# Reading a helix: an antibody Fv against a DUF3168 domain

The target is a DUF3168 domain-containing protein, and the sequence shown may be only one domain of it. The binder is an antibody Fv, written here as HC (heavy chain variable domain) and LC (light chain variable domain). Residue numbers run sequentially along each chain as shown, so they don't follow an antibody numbering scheme.

Target: MIEIHLNTRLAPLVDGRLYPGVAPEGAAKPYLVYTVVSQPQSFTLSGPDGGGDANVQVTCWSDDHVEALQTAQALLEEATRSGAEGFGCAGAQRVPDDHDAGLYGIGWEFTLTPLE

Starting binder: VH: QVQLQESGPGLVKPSETLSLTCTVSGGSKTFSIFFWGWIRQPPGKGLEWIGSIHSSGITNYNPSLKSRVTISVDTSKNQFSLKMNSMTAADTAVYYCARVVHLIIYGGGERPVYFVSYWGQGTLVTVSS VL: QSALTQPPSVSGAPGQRVAISCTGSSALIGPNNEVHWYQQLPRTAPKLLIYGNTKRPSGVPDRFSGSQSGTSASLVITGLQPEDEADYFCQSFDNSLRAAVFGTGTKVTVL

Predicted complex (target, then binder):
């Protein structure tokens, strides 16, 4: 599953603070939130093949704008690092920056190719 | 809150090597994310950038100093260091360690963002015999 | 002379407006080269004052503002206060040299 590889690759950037969908209340900053936006499936004669490329949005959140900026850069560099395990990155697009409830959100939408 | 503390000798003899260490505390969760840098200021003068390093080993050096400067990082101790060879009286300055924001934009245009988000308090290094 | 040039000094009375210019080549200041500003109070380390041409970090009063046009950037202090007496440095990044460049510095004197 792509979620296992996201955790293995990305959680170390933020000392394990990688959360699917929404962060817990009171989460320490900075943290990462991810959403699997889409993962089209193709089929074989025996059923789905386990997934094609996944579109995953990952957002860095912090109450310090410069910390969010630098964390988002580190996220981009790790997600796109060539030769890394679990997935490769076929594309990255900056998502609109967000500022909500005193937190800055800066993120990317990645196109990730699962590796067997 | 992140804090930066310079340590090392305040006095260096001409032709010897300066060795300074910066210890990062309060921000150990973010040490591998940021770049870390050195800037100096001769007494009564302006600021001169020396260089910066990321925990991955990526470095940038002031071209005028590059031949005698080495910046290194020790992620296990949350420390980074400056070595500067062949010191002269002209190298007498306050040396600051720094947390650096360095963003590299991928794609068709490079738009690097580079600025110092936090400064250490500085340590005076005097070069005299 | 691949430097960022600032006036050596500017002065103003309390409550007045002062402006500090920072000029350089198109390699240092332009649409793709943002300018940052630092305040250095007497006998202290510099502190980040403005980043990305215009942005203030938390804790910096809104009487400090930055702008950029062409190959020039400007720091403006409105409502000048006695505690604003300091040295001010601009800074950018030379992409071709991969080198940070500080301005020559401006001493602000409050009369």

Every structure and every outcome below is computed, not measured, so experiments could tell a different story.

## The site

The binder sits mainly on one target helix, from H65 to E77. Its exposed face mixes apolar residues (V66, L69, A74, L76) with polar and charged ones (H65, E67, Q70, Q73, E77). Around it lie L13 and V14, the loop residues D15, R17, K29, P30, D63 and D64, and the strand residues R94 and W108.

In the starting model, HC I33 and F34 in CDR-H1 cover Q70 and its neighbors. The long CDR-H3 loop runs along the helix: L103 packs against L69, Q70 and Q73, the backbones of H102 and I104 hydrogen-bond to Q70 and Q73, and F115 and S117 rest on V66. From the light chain, Y51 hydrogen-bonds to H65 and packs on H65 and V66, while K55 also lies against H65. HC K29 packs on target D15 but sits near R17, which carries the same charge.

Each variant below changes one residue of the working design, the best binder so far.

## HC F35Q

Q: HC F35 is in CDR-H1, next to F34, and makes only marginal contact with target Q70. What happens when this aromatic side chain becomes a polar glutamine?

A: Computed binding stays about level, and the working design keeps F35. Q35 has no lasting contact with the target. The old side chain had little contact to lose, which probably explains the flat result.

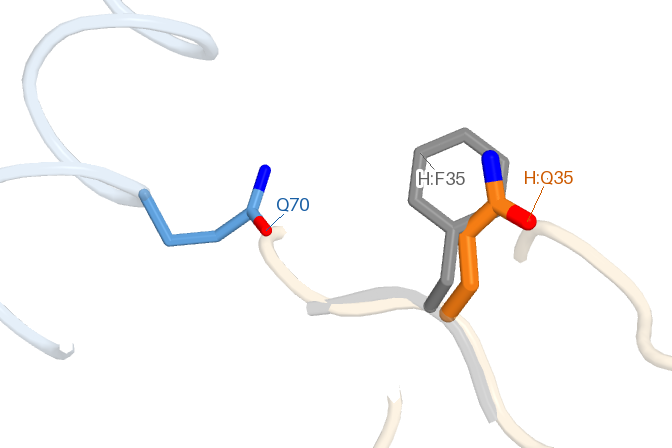
Close-up of HC F35Q, with the old side chain in gray, the new one in orange and target residue Q70 in blue. Dashes in these pictures mark polar contacts in a single prediction; the text follows the consensus of the predictions, so the two can differ.

## HC V101T

Q: HC V101 lies early in CDR-H3 and lightly touches target V66 and Q70. Can threonine, similar in size but more polar, take its place?

A: The swap is disfavored by the calculation, and V101 stays. The model no longer settles on a reliable arrangement of binder and target, so there are no new contacts to interpret. One possible reason is that a hydroxyl suits the apolar surface of V66 less well than valine's methyl group.

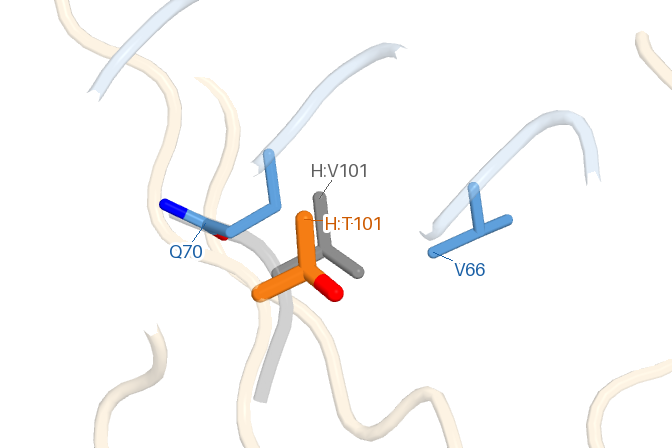
Close-up of HC V101T, with target residues V66 and Q70.

## HC H102Y

Q: HC H102 is the next residue along CDR-H3, and its backbone hydrogen-bonds to target Q70. What does a larger, aromatic tyrosine side chain do here?

A: No clear change is predicted, so H102 remains. Y102 keeps the backbone hydrogen bond to Q70, although LC Y51 loses its packing on H65 in this model. Since the bond comes from the backbone, it plausibly survives a change of side chain.

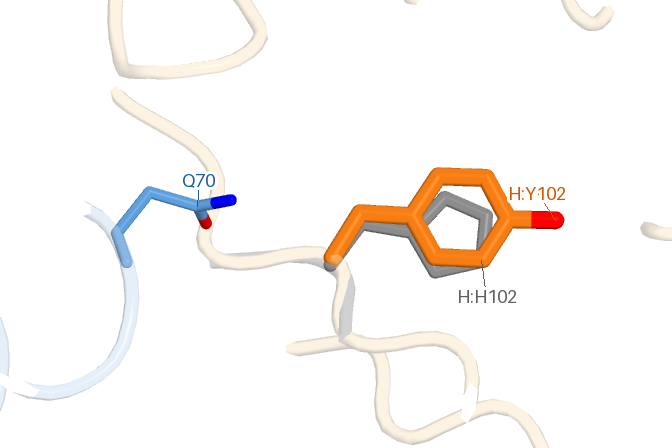
Close-up of HC H102Y, with target residue Q70.

## LC P57R

Q: LC P57, in CDR-L2, has no lasting contact with the target, but the acidic residue D64 is within reach of a longer side chain. What does arginine do at this position?

A: The predicted effect is positive, and R57 joins the working design. The new side chain forms a salt bridge with target D64 and packs on V66. Elsewhere, HC K29 no longer sits close to R17, removing a clash of like charges. Opposite charges attract, so the salt bridge is a likely source of the gain, though the shift at K29 may contribute.

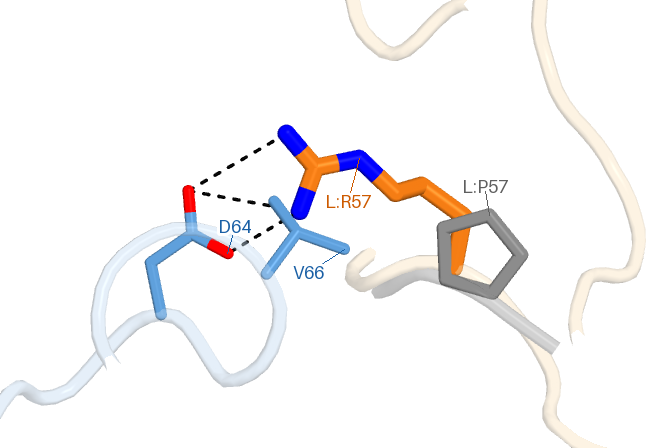
Close-up of LC P57R, with target residues D64 and V66.

## LC Y51L

Q: LC Y51 is formally a framework residue, yet it hydrogen-bonds to target H65 and packs on H65 and V66. Is leucine, which is apolar but has no ring or hydroxyl, enough?

A: Computed binding goes down sharply, and Y51 stays. No reliable pose emerges for L51. Leucine can still offer apolar contact but cannot replace the hydrogen bond, which is probably part of the loss.

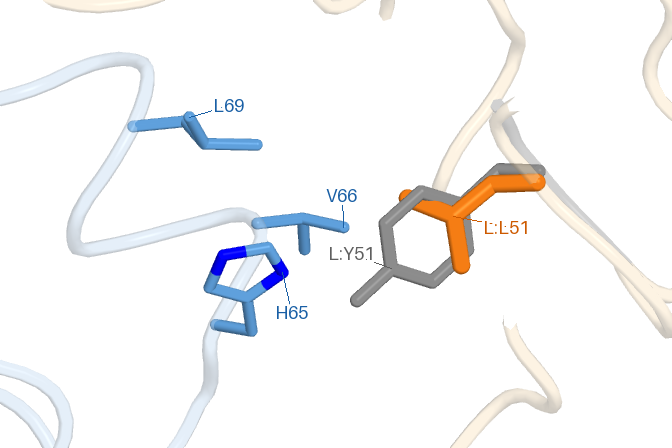
Close-up of LC Y51L, with the variant laid onto the earlier design's pose and target residues H65, V66 and L69.

## LC Y51H

Q: Histidine at the same LC position has a ring and can form hydrogen bonds, but it is smaller than tyrosine. Can it do the work of Y51 against H65 and V66?

A: This swap is also strongly disfavored by the calculation, so the tyrosine is kept. Again the modelled pose is unreliable. A smaller, more polar ring probably covers the surface around V66 less well.

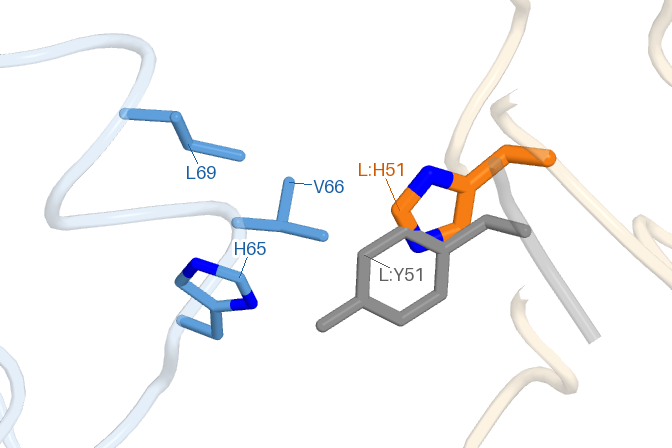
Close-up of LC Y51H, with target residues H65, V66 and L69.

## HC V101T, with LC R57 in place

Q: The threonine swap returns, now in a working design that carries LC R57. HC V101 still makes only light contact with target V66 and Q70. Does the new background matter?

A: This time the prediction shows no clear difference, and V101 is retained. T101 now has a defined place, packed on V66. The added light-chain salt bridge may help hold the complex together and make the swap easier to tolerate, but that is only an inference from comparing the two backgrounds.

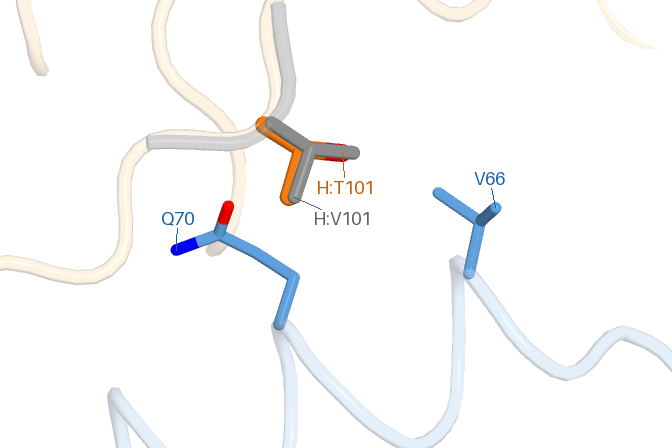
Close-up of HC V101T in the design carrying LC R57, with target residues V66 and Q70.

## LC Y51R

Q: Arginine is long and can form hydrogen bonds, but it brings a positive charge and no aromatic ring. How does it fare in place of LC Y51, beside H65 and V66?

A: It is predicted to diminish binding by a large margin, and Y51 remains. The model finds no dependable pose. A charged side chain is probably a poor substitute for a ring packed against V66, even though arginine works a few residues away at LC 57, where D64 is available.

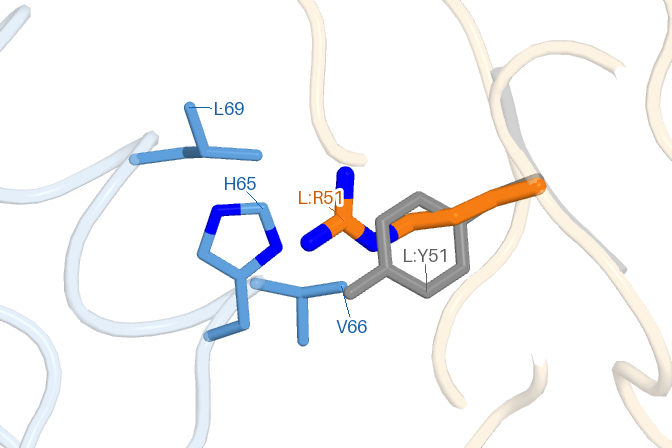
Close-up of LC Y51R, with the variant laid onto the earlier design's pose and target residues H65, V66 and L69.

## HC G108V

Q: HC G108 is in the middle of CDR-H3 and has no lasting contact with the target. What follows from giving this flexible position a small branched side chain?

A: The calculation favors the swap, and V108 is carried forward. V108 itself makes no steady contact in this model. The visible gain is elsewhere: the side chain of HC S28 hydrogen-bonds to the backbone of target K29. Valine restricts a loop more than glycine does, so a steadier CDR-H3 is a possible reason, but the contacts don't prove it.

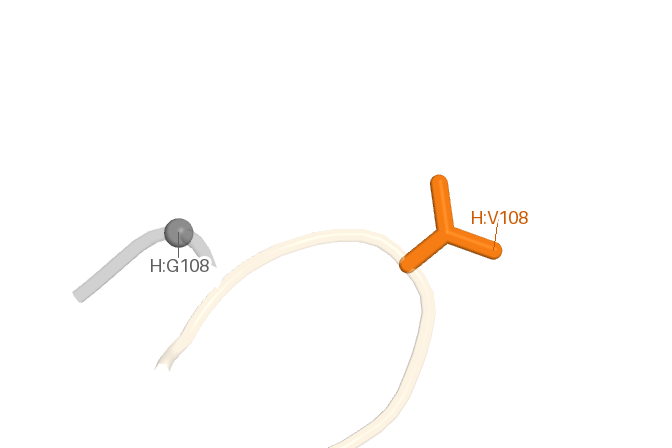
Close-up of HC G108V, with the old binder laid onto the new pose and no target residue close enough to be drawn.

## HC I33N

Q: HC I33, in CDR-H1, packs on target Q70, T71 and A74. Can the polar side chain of asparagine occupy the same spot?

A: Computed binding falls by a large margin, and I33 stays. The variant has no trustworthy pose. Asparagine is smaller and much more polar than isoleucine, so it likely gives up the apolar packing this spot depends on.

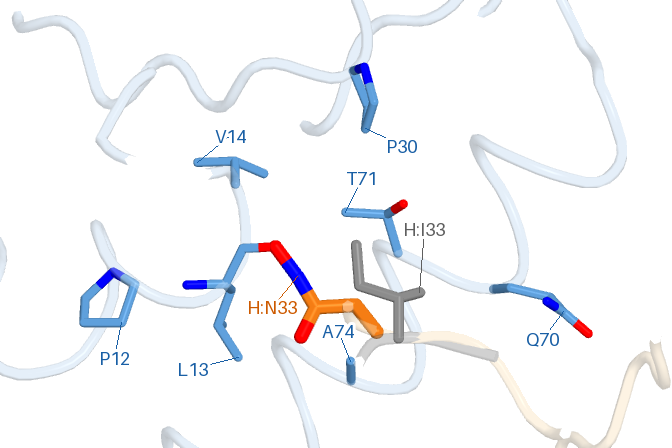
Close-up of HC I33N, with target residues P12, L13, V14, P30, Q70, T71 and A74.

## LC Y51M

Q: Methionine is long, flexible and apolar. Can it stand in for LC Y51, with its hydrogen bond to H65 and its packing on H65 and V66?

A: The predicted effect is negative, and again large, so the tyrosine is kept. There is no reliable pose to read. Across L, H, R and M, no replacement combines a large aromatic ring with a hydroxyl, and that combination is the likeliest reason Y51 is hard to replace.

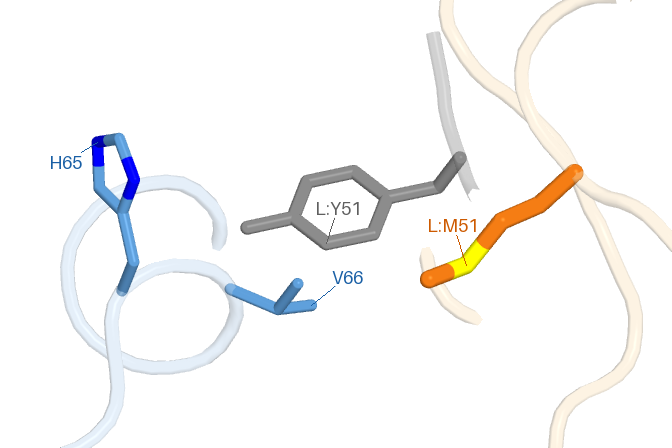
Close-up of LC Y51M, with target residues H65 and V66.

## LC K55R

Q: LC K55, in CDR-L2, packs on target H65. What does arginine, with the same charge and a bulkier end, change?

A: Very little, according to the prediction, and K55 remains. R55 packs on H65 just as lysine does, although the hydrogen bond from HC S28 to K29 disappears. Like for like in charge and similar in reach, the two side chains probably do much the same job.

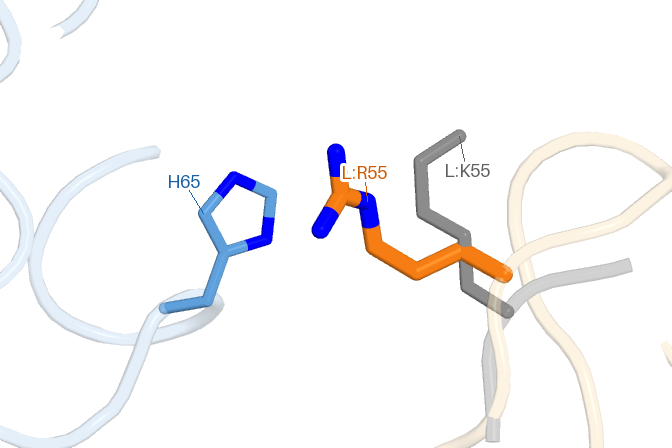
Close-up of LC K55R, with target residue H65.

## HC Y106Q

Q: HC Y106, in CDR-H3, packs on target L76 near the far end of the helix. What happens when glutamine replaces the aromatic ring?

A: The swap is predicted to diminish binding, and Y106 is kept. Q106 has no steady contact with the target, and the S28 hydrogen bond to K29 is lost too. Losing aromatic packing against a leucine is a reasonable explanation.

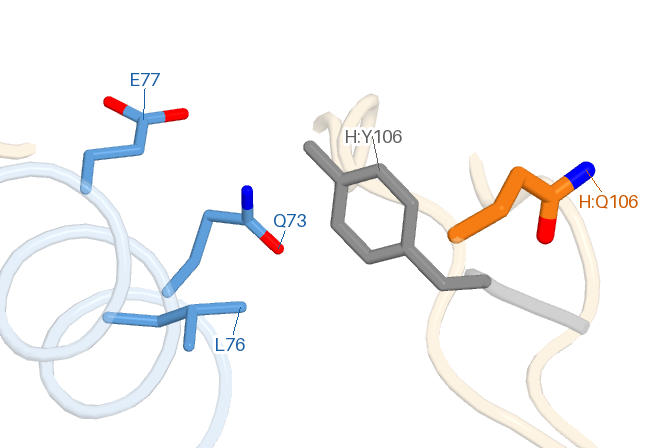
Close-up of HC Y106Q, with target residues Q73, L76 and E77.

## HC Y118N

Q: HC Y118 is near the end of CDR-H3 and only grazes target D64. What does a much smaller, polar asparagine do there?

A: It is predicted to boost binding, and N118 enters the working design. N118 makes no lasting contact itself, while HC T30 now packs on target E67. That distant change doesn't really explain the gain, so the cause stays open.

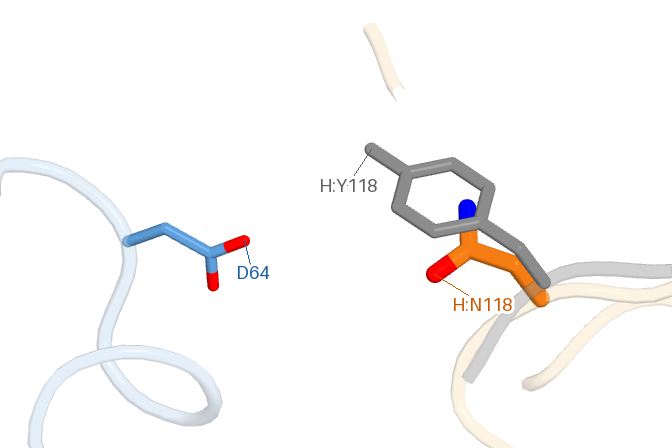
Close-up of HC Y118N, with target residue D64.

## HC L103F

Q: HC L103 packs on target L69, Q70 and Q73, at the center of the CDR-H3 contact. Does a larger apolar side chain, phenylalanine, fit?

A: The computed result is about even, and L103 stays. F103 still packs on L69 and Q73, and the backbone of HC I33 gains a hydrogen bond to Q70. Against that, the I104 backbone bond to Q73 and the Y106 packing on L76 are lost. These gains and losses may roughly cancel.

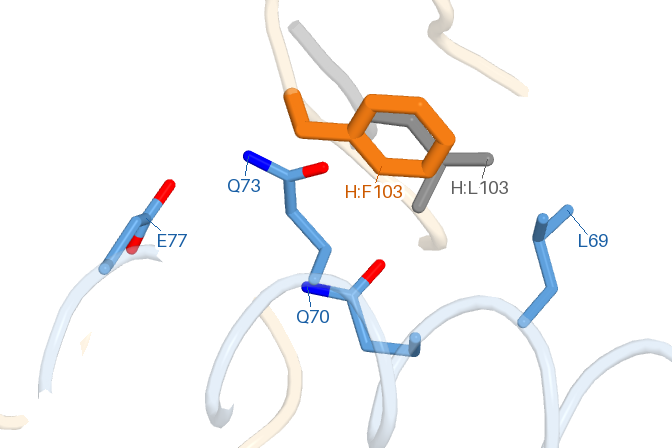
Close-up of HC L103F, with target residues L69, Q70, Q73 and E77.

## HC L103Q

Q: The same leucine, touching L69, Q70 and Q73, is now replaced by glutamine, which is polar and can form hydrogen bonds. Does that suit a helix rich in glutamines?

A: The calculation disfavors it heavily, and the leucine is retained. Q103 does hydrogen-bond through its side chain to the backbone of L69, and it still packs on L69 and Q73. HC I33 also gains its backbone bond to Q70. Burying a polar side chain against L69 probably costs more than those bonds return.

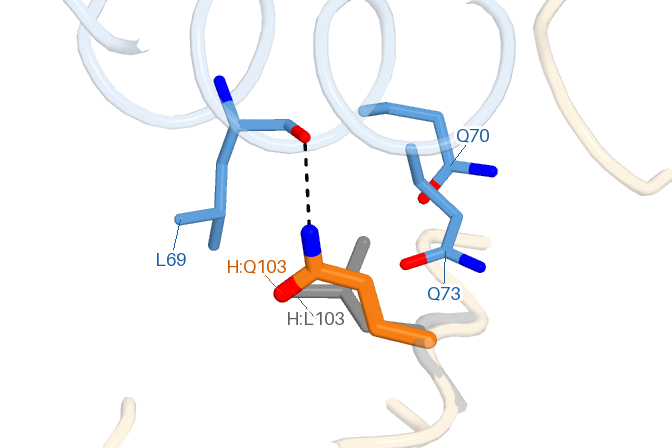
Close-up of HC L103Q, with target residues L69, Q70 and Q73.

## HC F115V

Q: HC F115, late in CDR-H3, packs on target V66. What happens when the large ring is cut back to valine?

A: Computed binding goes up, and V115 is carried forward. V115 itself now only brushes V66. Meanwhile HC R99 forms a salt bridge with E67, and I33 packs on L13 and hydrogen-bonds to Q70 through its backbone. Some contacts go: T30 with E67, and both I33 and L103 packing on Q70. Less bulk may let the loop settle differently, with the new salt bridge a plausible benefit.

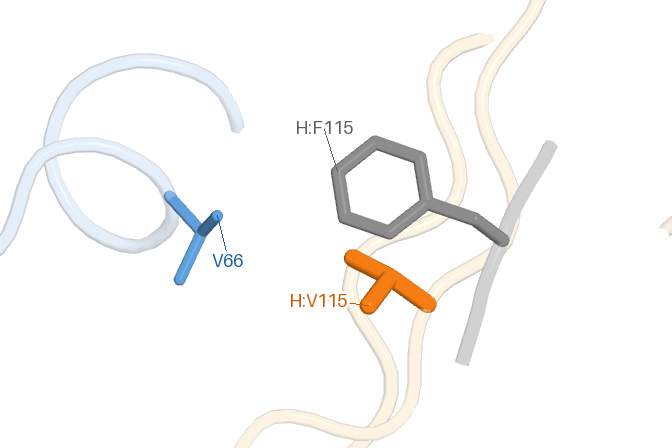
Close-up of HC F115V, with target residue V66.

## The final design

The best design overall carries four swaps: LC P57R, HC G108V, HC Y118N and HC F115V. Its predicted improvement over the start is large, and its modelled interface is confident.

Final binder: VH: QVQLQESGPGLVKPSETLSLTCTVSGGSKTFSIFFWGWIRQPPGKGLEWIGSIHSSGITNYNPSLKSRVTISVDTSKNQFSLKMNSMTAADTAVYYCARVVHLIIYGVGERPVYVVSNWGQGTLVTVSS VL: QSALTQPPSVSGAPGQRVAISCTGSSALIGPNNEVHWYQQLPRTAPKLLIYGNTKRRSGVPDRFSGSQSGTSASLVITGLQPEDEADYFCQSFDNSLRAAVFGTGTKVTVL

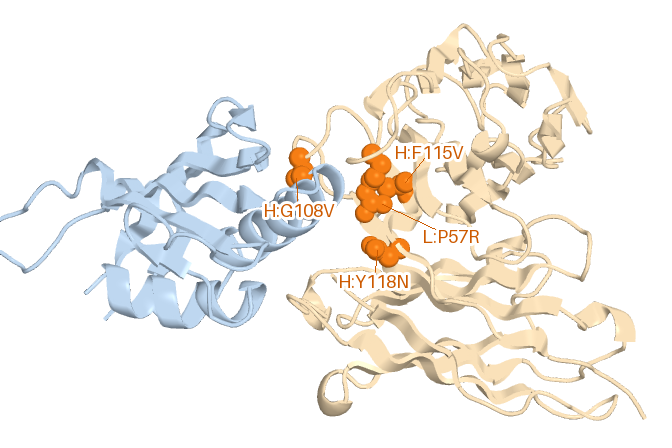
The whole final complex, with the target in pale blue, the binder in pale orange and the side chains that differ from the start as orange spheres.

## What this target wants from a binder

The predictions favor a binder that reads the H65 to E77 helix with apolar side chains at its center and positive charge near its acidic residues.

LC 51 is the most demanding position tested. It favors tyrosine, beside H65 and V66, over all four replacements. HC 33 favors an apolar side chain, near L13, T71 and A74; asparagine does badly. HC 103 accepts leucine or phenylalanine against L69 and Q73, but not glutamine, even with a new hydrogen bond. HC 106 favors tyrosine over glutamine, although its contact with L76 is not present in every model.

For charge, arginine at LC 57 pairs with D64, and in the final model HC R99 reaches both D64 and E67. LC 55 can be lysine or arginine against H65.

Other positions are more forgiving. HC 35 and HC 102 tolerate the changes tried, and at 102 the backbone makes the key bonds. HC 101 accepts threonine only in the design with LC R57, so valine is the safer choice.

The gains at HC 108, 115 and 118 are less easily explained. Valine, valine and asparagine are favored there, but mostly alongside contact changes elsewhere in the interface. In the final model V108 does pack on target Q73 and W108, with its backbone bonded to R94. The cautious lesson is that residues with little direct contact can still matter, perhaps by shaping CDR-H3.

What to avoid, on these predictions, is placing polar side chains in the apolar center, or trading away the tyrosine at LC 51.